The starting design was a 121-residue nanobody (VHH) modelled against a bacterial 5-formyltetrahydrofolate cyclo-ligase. It lay across a largely hydrophobic set of target strands and their adjoining loops, using all three complementarity-determining regions (CDRs) and part of its framework. Every structure described here was computed, and every binding outcome was inferred from those models without any measurement.

The target sequence was: MRYGRLVAFEEMQPIDLVVVGCVAVSRDGGRTGKGAGFADLELGMLRQFGLVQADTPVVTTVHPVQIVADRQLPMLAHDWSLTWIVTPDEALTTQCDRMQPVGIEWNHIRPEQWRAIPALRALRPEC

The starting nanobody sequence was: QVQLQESGGGLEQPGGSLRLSCATSGVISSIALTGWYRQAPGKQRELVATFYRNGATEYADFVEGRFTISRDNAKNTVYLQMNGLRPEDTAVYYCHALRYDKPRNELYHYWGQGTQVTVSS

Structure prediction before any mutation:
């Protein structure tokens, strides 16, 4: 997602399904990716605009060797869990007991994320 | 139902090129992604490239910039342009689609029959 598209979010249709790339995944819905948390921030922004919901499917396509044991992957409150793991032979639902984030987690945005996404300042409510 | 028809495989020299095609028909409006997997003898099927409905693309690391996936929306056809072919690219290449059935909240795999790519050593 490109940050100059923030105005376009208000014009977008709701998203039926999200596909994310992952380096490693677990059957309890855990994931780690290549993007240093930007995918989770993007999903939080989409949730804030109502374009995804808590029950919107979050899917990854991976090799079986990328599937690791439950609870091995640390998940923070703002991290989005997988609802589906897709391998060449299977489409598996995850057994996740975490709630998906409800929007942007303002207190957990890192300085490099603020620098990379200037539009976040325009979105932040006044405290 | 979704049907996938591959074509374009064949025999090539190292460093050569091939273009694979995957024509898609059936219930295409609910396809979330289309892509290519490959399976060499004695190995598991592995992802090569993915074309997402929104136009984004992803590639396996072993592609190393040599392959390009694209889509012709008018023909409902996804292409894999394979350049810089190596003997280790020898495999059966399968077209793949993932369809999301929103009313049932279910994902379905669809596979073509495969097309053989052989790169001489």
């Amino acid at each position: 997602m490109r940050y100059g598209r923030l105005v376009a979010f208000e014009e977008m249709q709701p998203i039926d399904l999200v596909v994310v790339g992952c380096v490693a995944v677990s059957r309890d819905g855990g994931r780690t990716g290549k993007g240093a948390g930007f995918a989770d921030l993007e999903l939080g922004m989409l949730r804030q605009f109502g374009l995804v919901q808590a029950d919107t499917p979050v899917v990854t396509t991976v090799h079986p060797v990328q599937i690791v044991a439950d609870r091995q992957l640390p998940m923070l409150a703002h991290d989005w869990s997988l609802t589906w793991i897709v391998t060449p032979d299977e489409a598996l639902t995850t057994q996740c007991d975490r709630m998906q984030p409800v929007g942007i987690e303002w207190n957990h945005i890192r300085p490099e994320q603020w620098r990379a996404i200037p539009a976040l300042r325009a979105l932040r409510p006044e405290c | 139902q979704v049907q996938l028809q591959e074509s374009g495989g064949g025999l090539e020299q190292p460093g050569g090129s091939l273009r694979l095609s995957c024509a898609t028909s059936g219930v295409i409006s609910s396809i979330a992604l289309t892509g290519w997997y490959r399976q060499a003898p004695g190995k598991q099927r592995e992802l090569v490239a993915t074309f997402y409905r929104n136009g984004a693309t992803e590639y396996a690391d072993f592609v190393e910039g040599r392959f390009t996936i694209s889509r012709d929306n008018a023909k409902n056809t996804v292409y894999l342009q394979m350049n810089g072919l190596r003997p280790e690219d020898t495999a059966v290449y399968y077209c793949h689609a993932l369809r999301y059935d929103k009313p049932r909240n279910e994902l379905y795999h669809y596979w073509g029959q495969g097309t053989q790519v052989t790169v001489s050593s």

Residues were numbered sequentially along each chain, without an antibody numbering scheme. The binder's L33 in CDR1 and Y52 in CDR2 both rested on target V19. In CDR3, L98 lay against target V86, Y100 against D16, L17 and P57, and L107 against V59 and W84. Binder K102 formed a salt bridge with target D16, while binder H109 touched V86 and E90 and hydrogen-bonded to the backbone of T87 and E90. From the framework, Y37, R45 and W111 gathered around target P88, and D61 paired with target K34. Each mutant was compared with the parent sequence, meaning the best design at that point.

The edit L33F, in CDR1, reduced predicted binding. Leucine had packed against target V19, whereas the phenylalanine mutant could not be placed on the target with confidence. Both side chains are hydrophobic, so the larger, rigid ring may have been a poor fit for the available space. Leucine was kept.

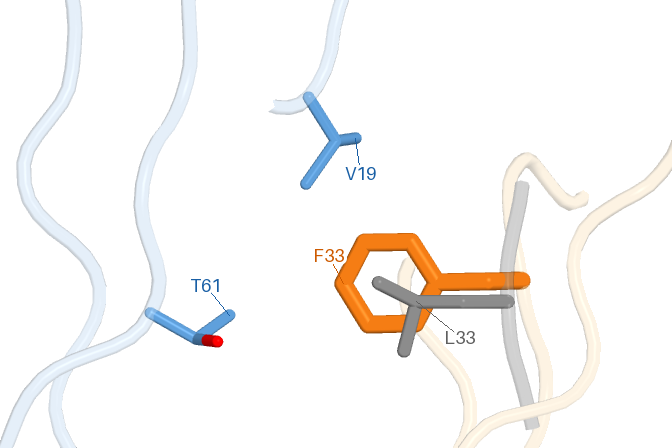
The L33F edit beside target V19 and T61, with the old side chain in gray, the new one in orange and the target's residues in blue. Each close-up shows one of several predicted models, with close polar atoms joined by dashes; only those that persist from model to model count as bonds in the text.

Predicted binding was also reduced by Y100K in CDR3. The tyrosine had covered target D16, L17 and P57, and no reliable pose emerged once it was replaced. Although lysine could in principle pair with the aspartate, its thin, charged chain was probably a poor substitute for a ring lying against leucine and proline.

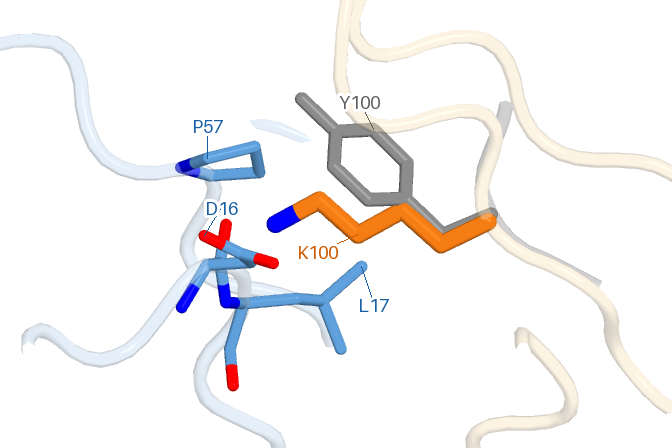
Y100K laid onto the earlier design's pose, with target D16, L17 and P57.

Further along CDR3, K102R reduced predicted binding. Lysine had both touched target D16 and formed a salt bridge with it, but the arginine mutant had no dependable placement. Because the positive charge was preserved, charge alone did not seem sufficient here, and the broader guanidinium group may have suited the local geometry less well.

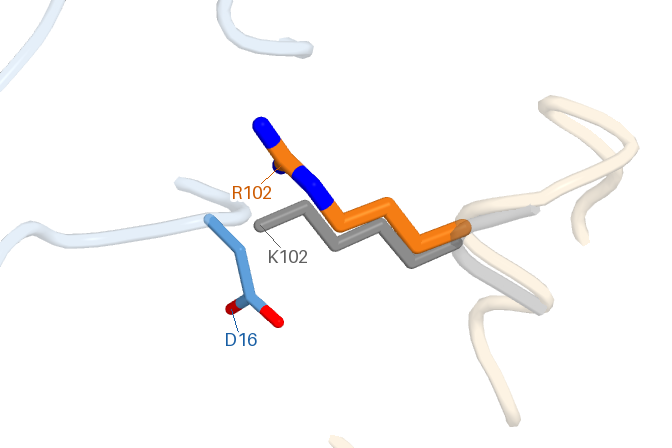
K102R beside target D16.

With K102S at the same position, predicted binding was again reduced. Serine is too short and lacks the charge to reproduce the salt bridge to target D16, and the binder's position became uncertain. The two mutants suggested that both the shape and the charge of lysine suited this pose, and the starting design remained the parent sequence.

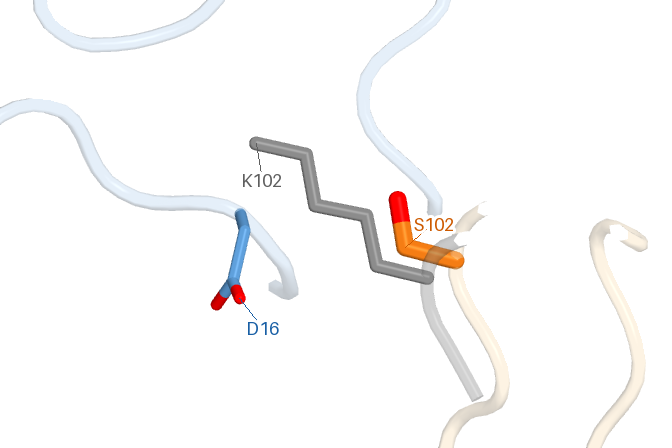
K102S beside target D16.

The CDR2 edit Y52V improved predicted binding. Tyrosine had packed against target V19, and valine did the same, so the contacts alone did not explain the gain. One possibility is that a compact aliphatic side chain met this strand valine without the need to accommodate a bulky ring and its hydroxyl. Y52V was carried forward into the parent sequence.

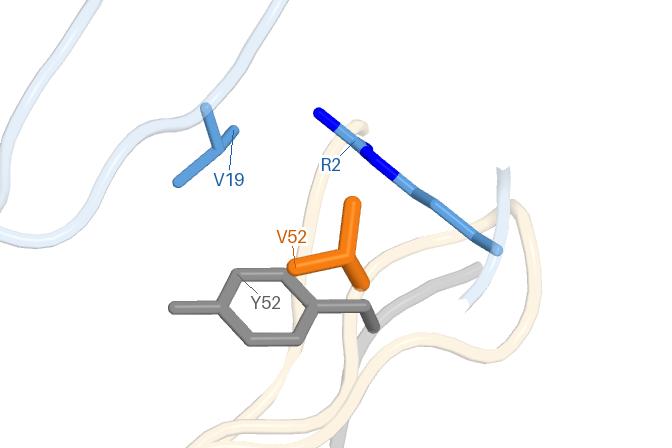
Y52V with target R2 and V19.

Introducing L98E into CDR3 greatly reduced predicted binding. Leucine had rested on V86 in a target strand, and the glutamate mutant yielded no trustworthy pose. A carboxylate pressed against valine would lose its surrounding water without gaining a polar partner, which plausibly accounted for the size of the loss.

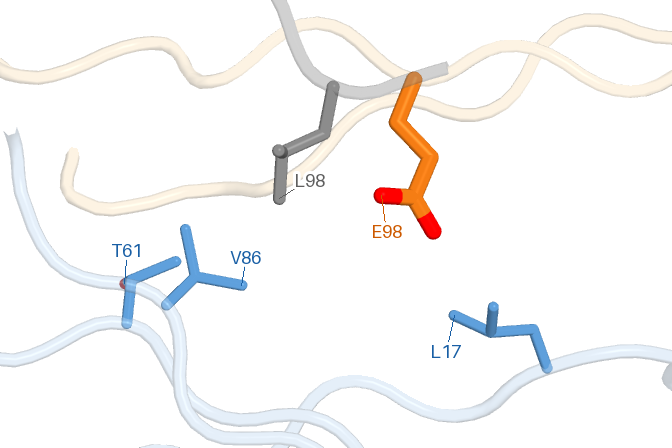
L98E with target L17, T61 and V86.

The N105L mutant, also altered in CDR3, showed reduced predicted binding. Asparagine had only grazed target P57 and W84, and with leucine the complex could not be modelled confidently. Such marginal contacts offered little explanation, although asparagine can adopt turn conformations that leucine disfavors and may have helped to shape the loop.

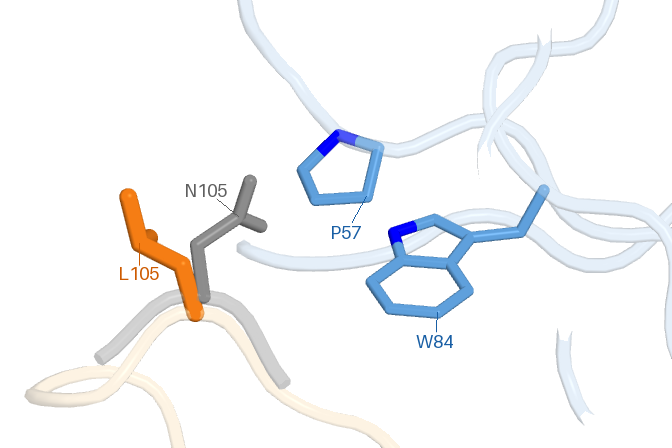
N105L with target P57 and W84.

Predicted binding was sharply reduced by L107T. This CDR3 leucine had lain against the target strand residues V59 and W84, whereas the threonine mutant found no well-defined position. Threonine is shorter and carries a hydroxyl, so it probably covered this nonpolar surface poorly.

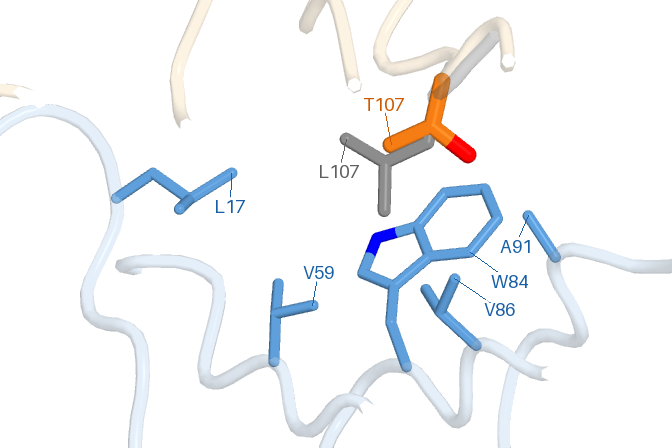
L107T laid onto the earlier design's pose, with target L17, V59, W84, V86 and A91.

The edit Y100Q greatly reduced predicted binding. In the parent sequence, which now carried V52, the tyrosine packed against target L17 and P57; with glutamine, no credible pose was obtained. Since a neutral amide had fared badly as well as lysine, loss of the ring seemed a more likely common cause than the introduction of charge.

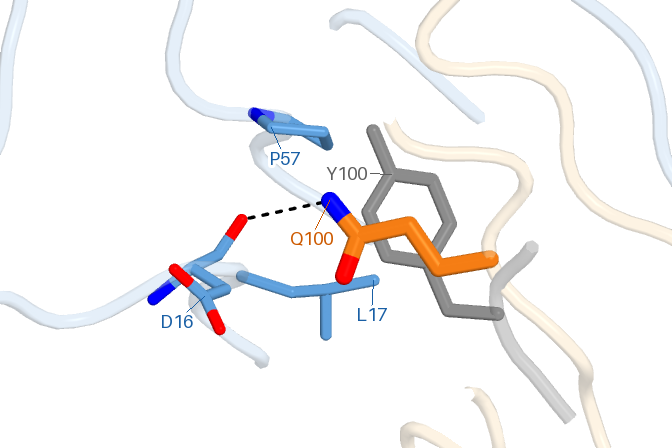
Y100Q with target D16, L17 and P57.

L107R likewise left predicted binding much reduced. The leucine's contacts with target V59 and W84 gave way to an unresolved binding mode. Arginine has ample length but would bring a charge onto a hydrophobic patch, so, taken with the threonine mutant, the result suggested a need for nonpolar bulk at this position. The parent sequence still carried only Y52V.

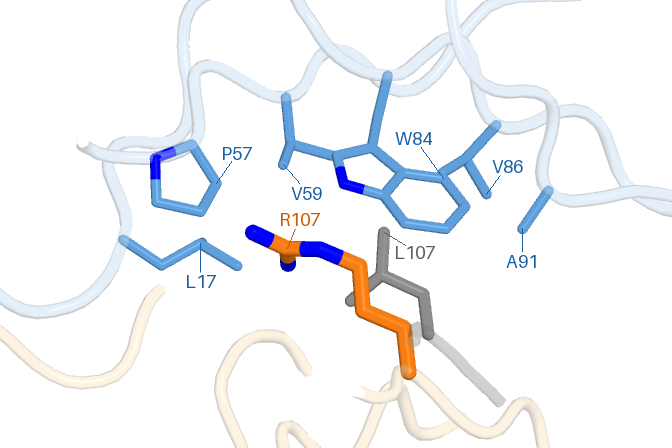
L107R laid onto the earlier design's pose, with target L17, P57, V59, W84, V86 and A91.

Near the end of CDR3, H109I improved predicted binding. In the parent sequence, histidine had hydrogen-bonded to the backbone of target T87 and E90 and packed against E90. Isoleucine gave up those bonds and lay against V86, E90 and A91. Hydrogen bonds at an interface often do little more than replace bonds to water, and covering the nonpolar strand residues V86 and A91 appeared to be worth more. H109I joined Y52V in the parent sequence.

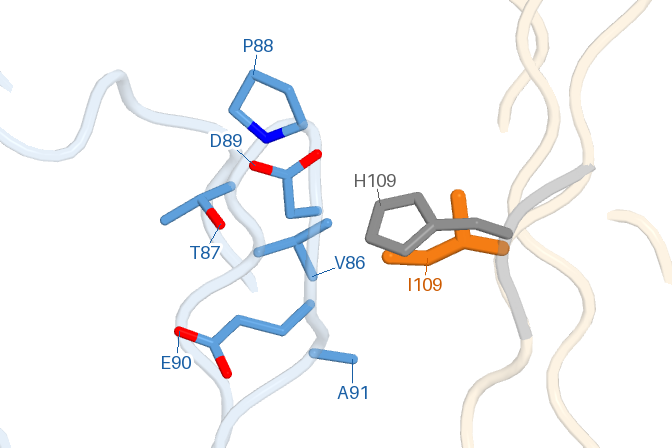
H109I with the target segment from V86 to A91.

For Y100I, predicted binding was greatly reduced. Isoleucine still touched target L17 and P57, as tyrosine had, but contacts changed elsewhere. Binder K102 lost its salt bridge to target D16 and came to rest on P57, binder R53 paired with D16 instead, and binder L107 gained contact with target V86. Hydrophobicity alone therefore seemed insufficient at position 100. A branched side chain may have been unable to reproduce the flat face of the ring or its support for the surrounding loop.

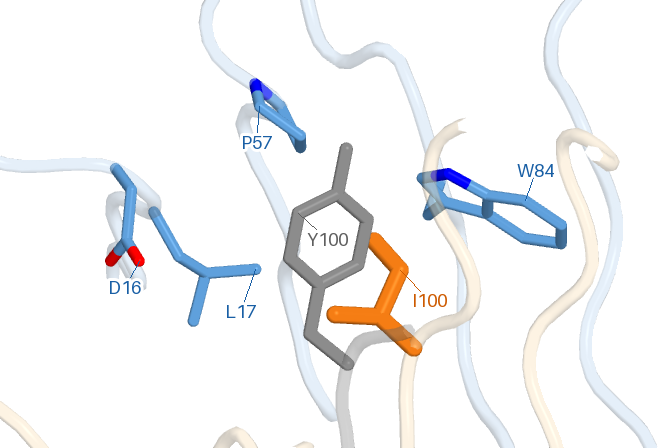
Y100I with target D16, L17, P57 and W84.

The CDR2 edit N54A left predicted binding essentially unchanged. Asparagine had made no consistent contact with the target, and alanine only brushed target R5, while binder L107 picked up a contact with target A91. Little seemed to have been lost with the amide or gained with the methyl group, and the edit was not retained.

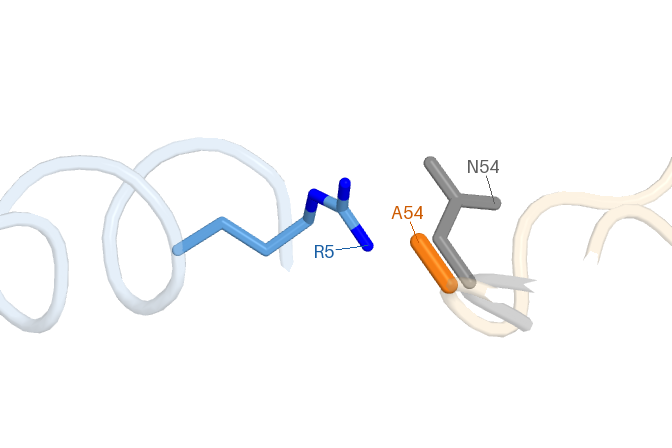
N54A beside target R5.

Predicted binding was about the same with Y100F. Phenylalanine lay against target L17 and P57 just as tyrosine did. Set beside the lysine, glutamine and isoleucine mutants, this implied that the aromatic ring was the important feature and that the hydroxyl was dispensable. Tyrosine remained in the parent sequence.

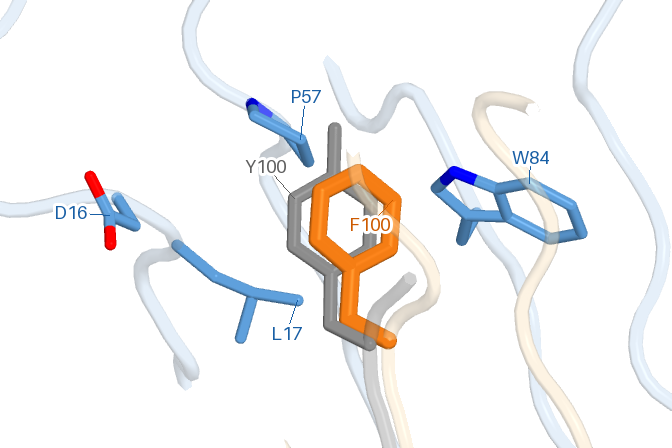
Y100F with target D16, L17, P57 and W84.

The L98H edit reduced predicted binding. Where leucine had contacted target V86, histidine lay against V59, and the nanobody shifted. Binder Y37 and R45 gained packing against target T61 and P88, respectively, and binder Y59 gained a backbone hydrogen bond with target K34. Meanwhile, binder A32 and L33 parted from target L17 and V19, and binder Q44 lost its hydrogen bond to target H63. The polar ring probably could not take over leucine's place against V86, and the new contacts apparently did not compensate.

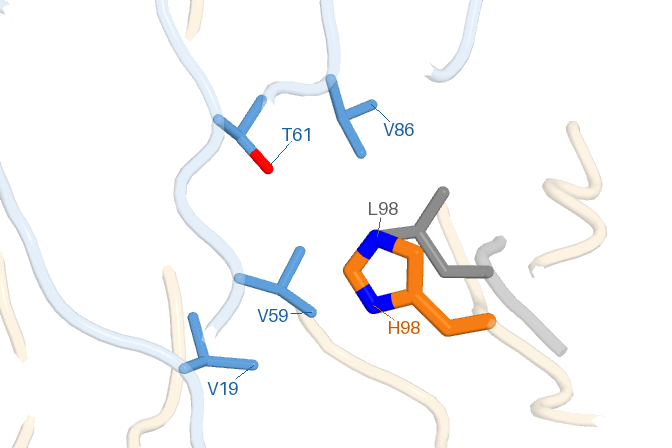
L98H with target V19, V59, T61 and V86.

At the same position, L98P produced a large reduction in predicted binding. The parent's contact with target V86 had no clear counterpart, because the mutant could not be positioned reliably. Proline is nonpolar, but it has less reach than leucine and constrains the backbone, which may have distorted the base of CDR3. Leucine was thus preferred over glutamate, histidine and proline alike.

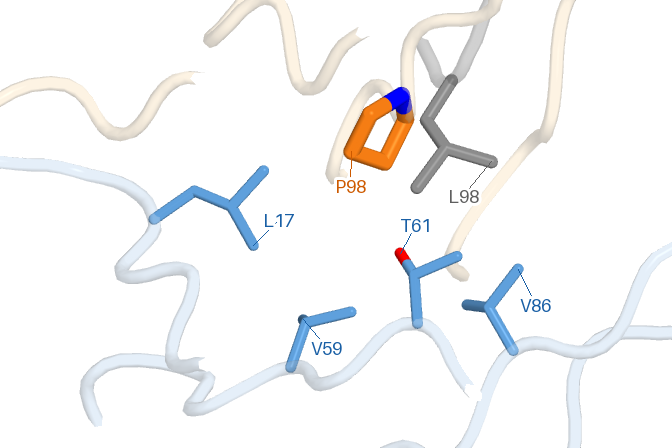
L98P with target L17, V59, T61 and V86.

The I109M mutant was effectively unchanged in predicted binding. Methionine preserved isoleucine's contacts with target V86, E90 and A91 and extended to the loop residues P88 and D89. The wider reach brought no evident benefit, perhaps because a more flexible chain costs more to immobilize. Either hydrophobic residue appeared to serve, and isoleucine was kept.

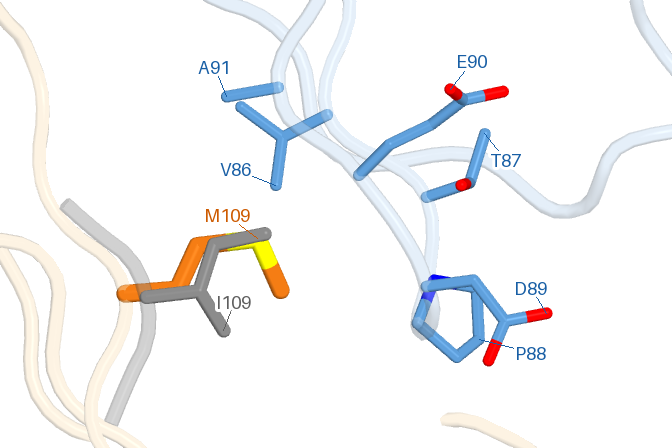
I109M with the target segment from V86 to A91.

In CDR2, N54L improved predicted binding. Asparagine had lacked a steady partner, whereas leucine packed against the target helix residues E42 and L46, and the pose shifted. Binder V52 gained contact with target V20, while binder R53 lay against target A39 and formed a backbone-to-backbone hydrogen bond with V19. In exchange, binder A32 and L33 left target L17 and V19, and the salt bridge between binder K102 and target D16 was lost. Since alanine had made no appreciable difference here, the gain probably came from leucine's longer nonpolar chain reaching L46 and the aliphatic part of E42, rather than from removal of the amide. The edit was retained.

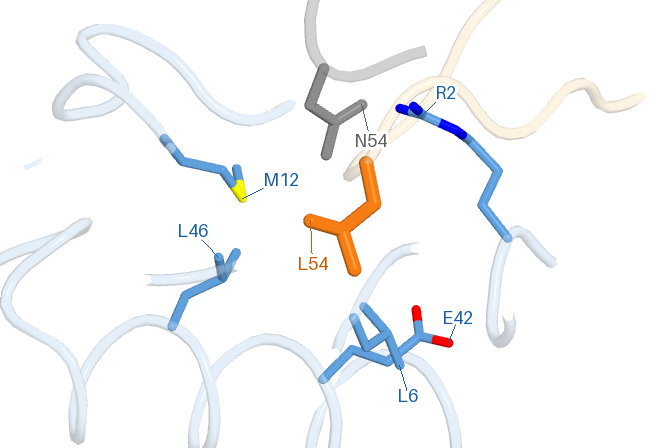
N54L with the old binder laid onto the new pose, showing target R2, L6, M12, E42 and L46.

The best design overall combined Y52V, H109I and N54L. Its predicted binding was greatly improved over that of the starting design, although the interface was modelled with only moderate confidence.

Its sequence was: QVQLQESGGGLEQPGGSLRLSCATSGVISSIALTGWYRQAPGKQRELVATFVRLGATEYADFVEGRFTISRDNAKNTVYLQMNGLRPEDTAVYYCHALRYDKPRNELYIYWGQGTQVTVSS

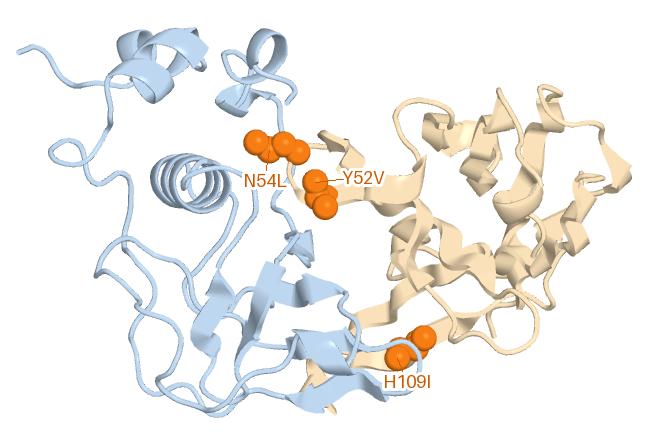
The whole final complex, with the target in pale blue, the binder in pale orange and the side chains that differ from the start as orange spheres.

Taken together, the predictions favored a binder that covered the target's hydrophobic strands with nonpolar side chains of suitable shape. In CDR3, this meant leucine at 98 against target V86, an aromatic ring at 100 against L17 and P57, leucine at 107 against V59, W84 and A91, and isoleucine or methionine at 109 against V86, E90 and A91. In CDR2, they favored a compact valine at 52 against target V19 and V20, and a leucine at 54 reaching the helix at E42 and L46. Between these, binder R53 bonded to the backbone of target V19 and formed a salt bridge with E42. The framework added a hydrogen bond from Q44 to target H63 and packing of W111 against target P88, although neither these positions nor R53 were tested by an edit.

The predictions disfavored charged or polar side chains at binder positions 98 and 107, proline at 98, and every non-aromatic replacement tried at 100. Added hydrophobic bulk was not favored everywhere, as phenylalanine at 33 and leucine at 105 showed. Lysine at 102 was preferred to arginine or serine in the starting pose, yet its salt bridge was absent from the best design. In these models, a polar contact could be given up when well-fitted nonpolar packing was gained, while the core formed by binder positions 98, 100 and 107 tolerated little change.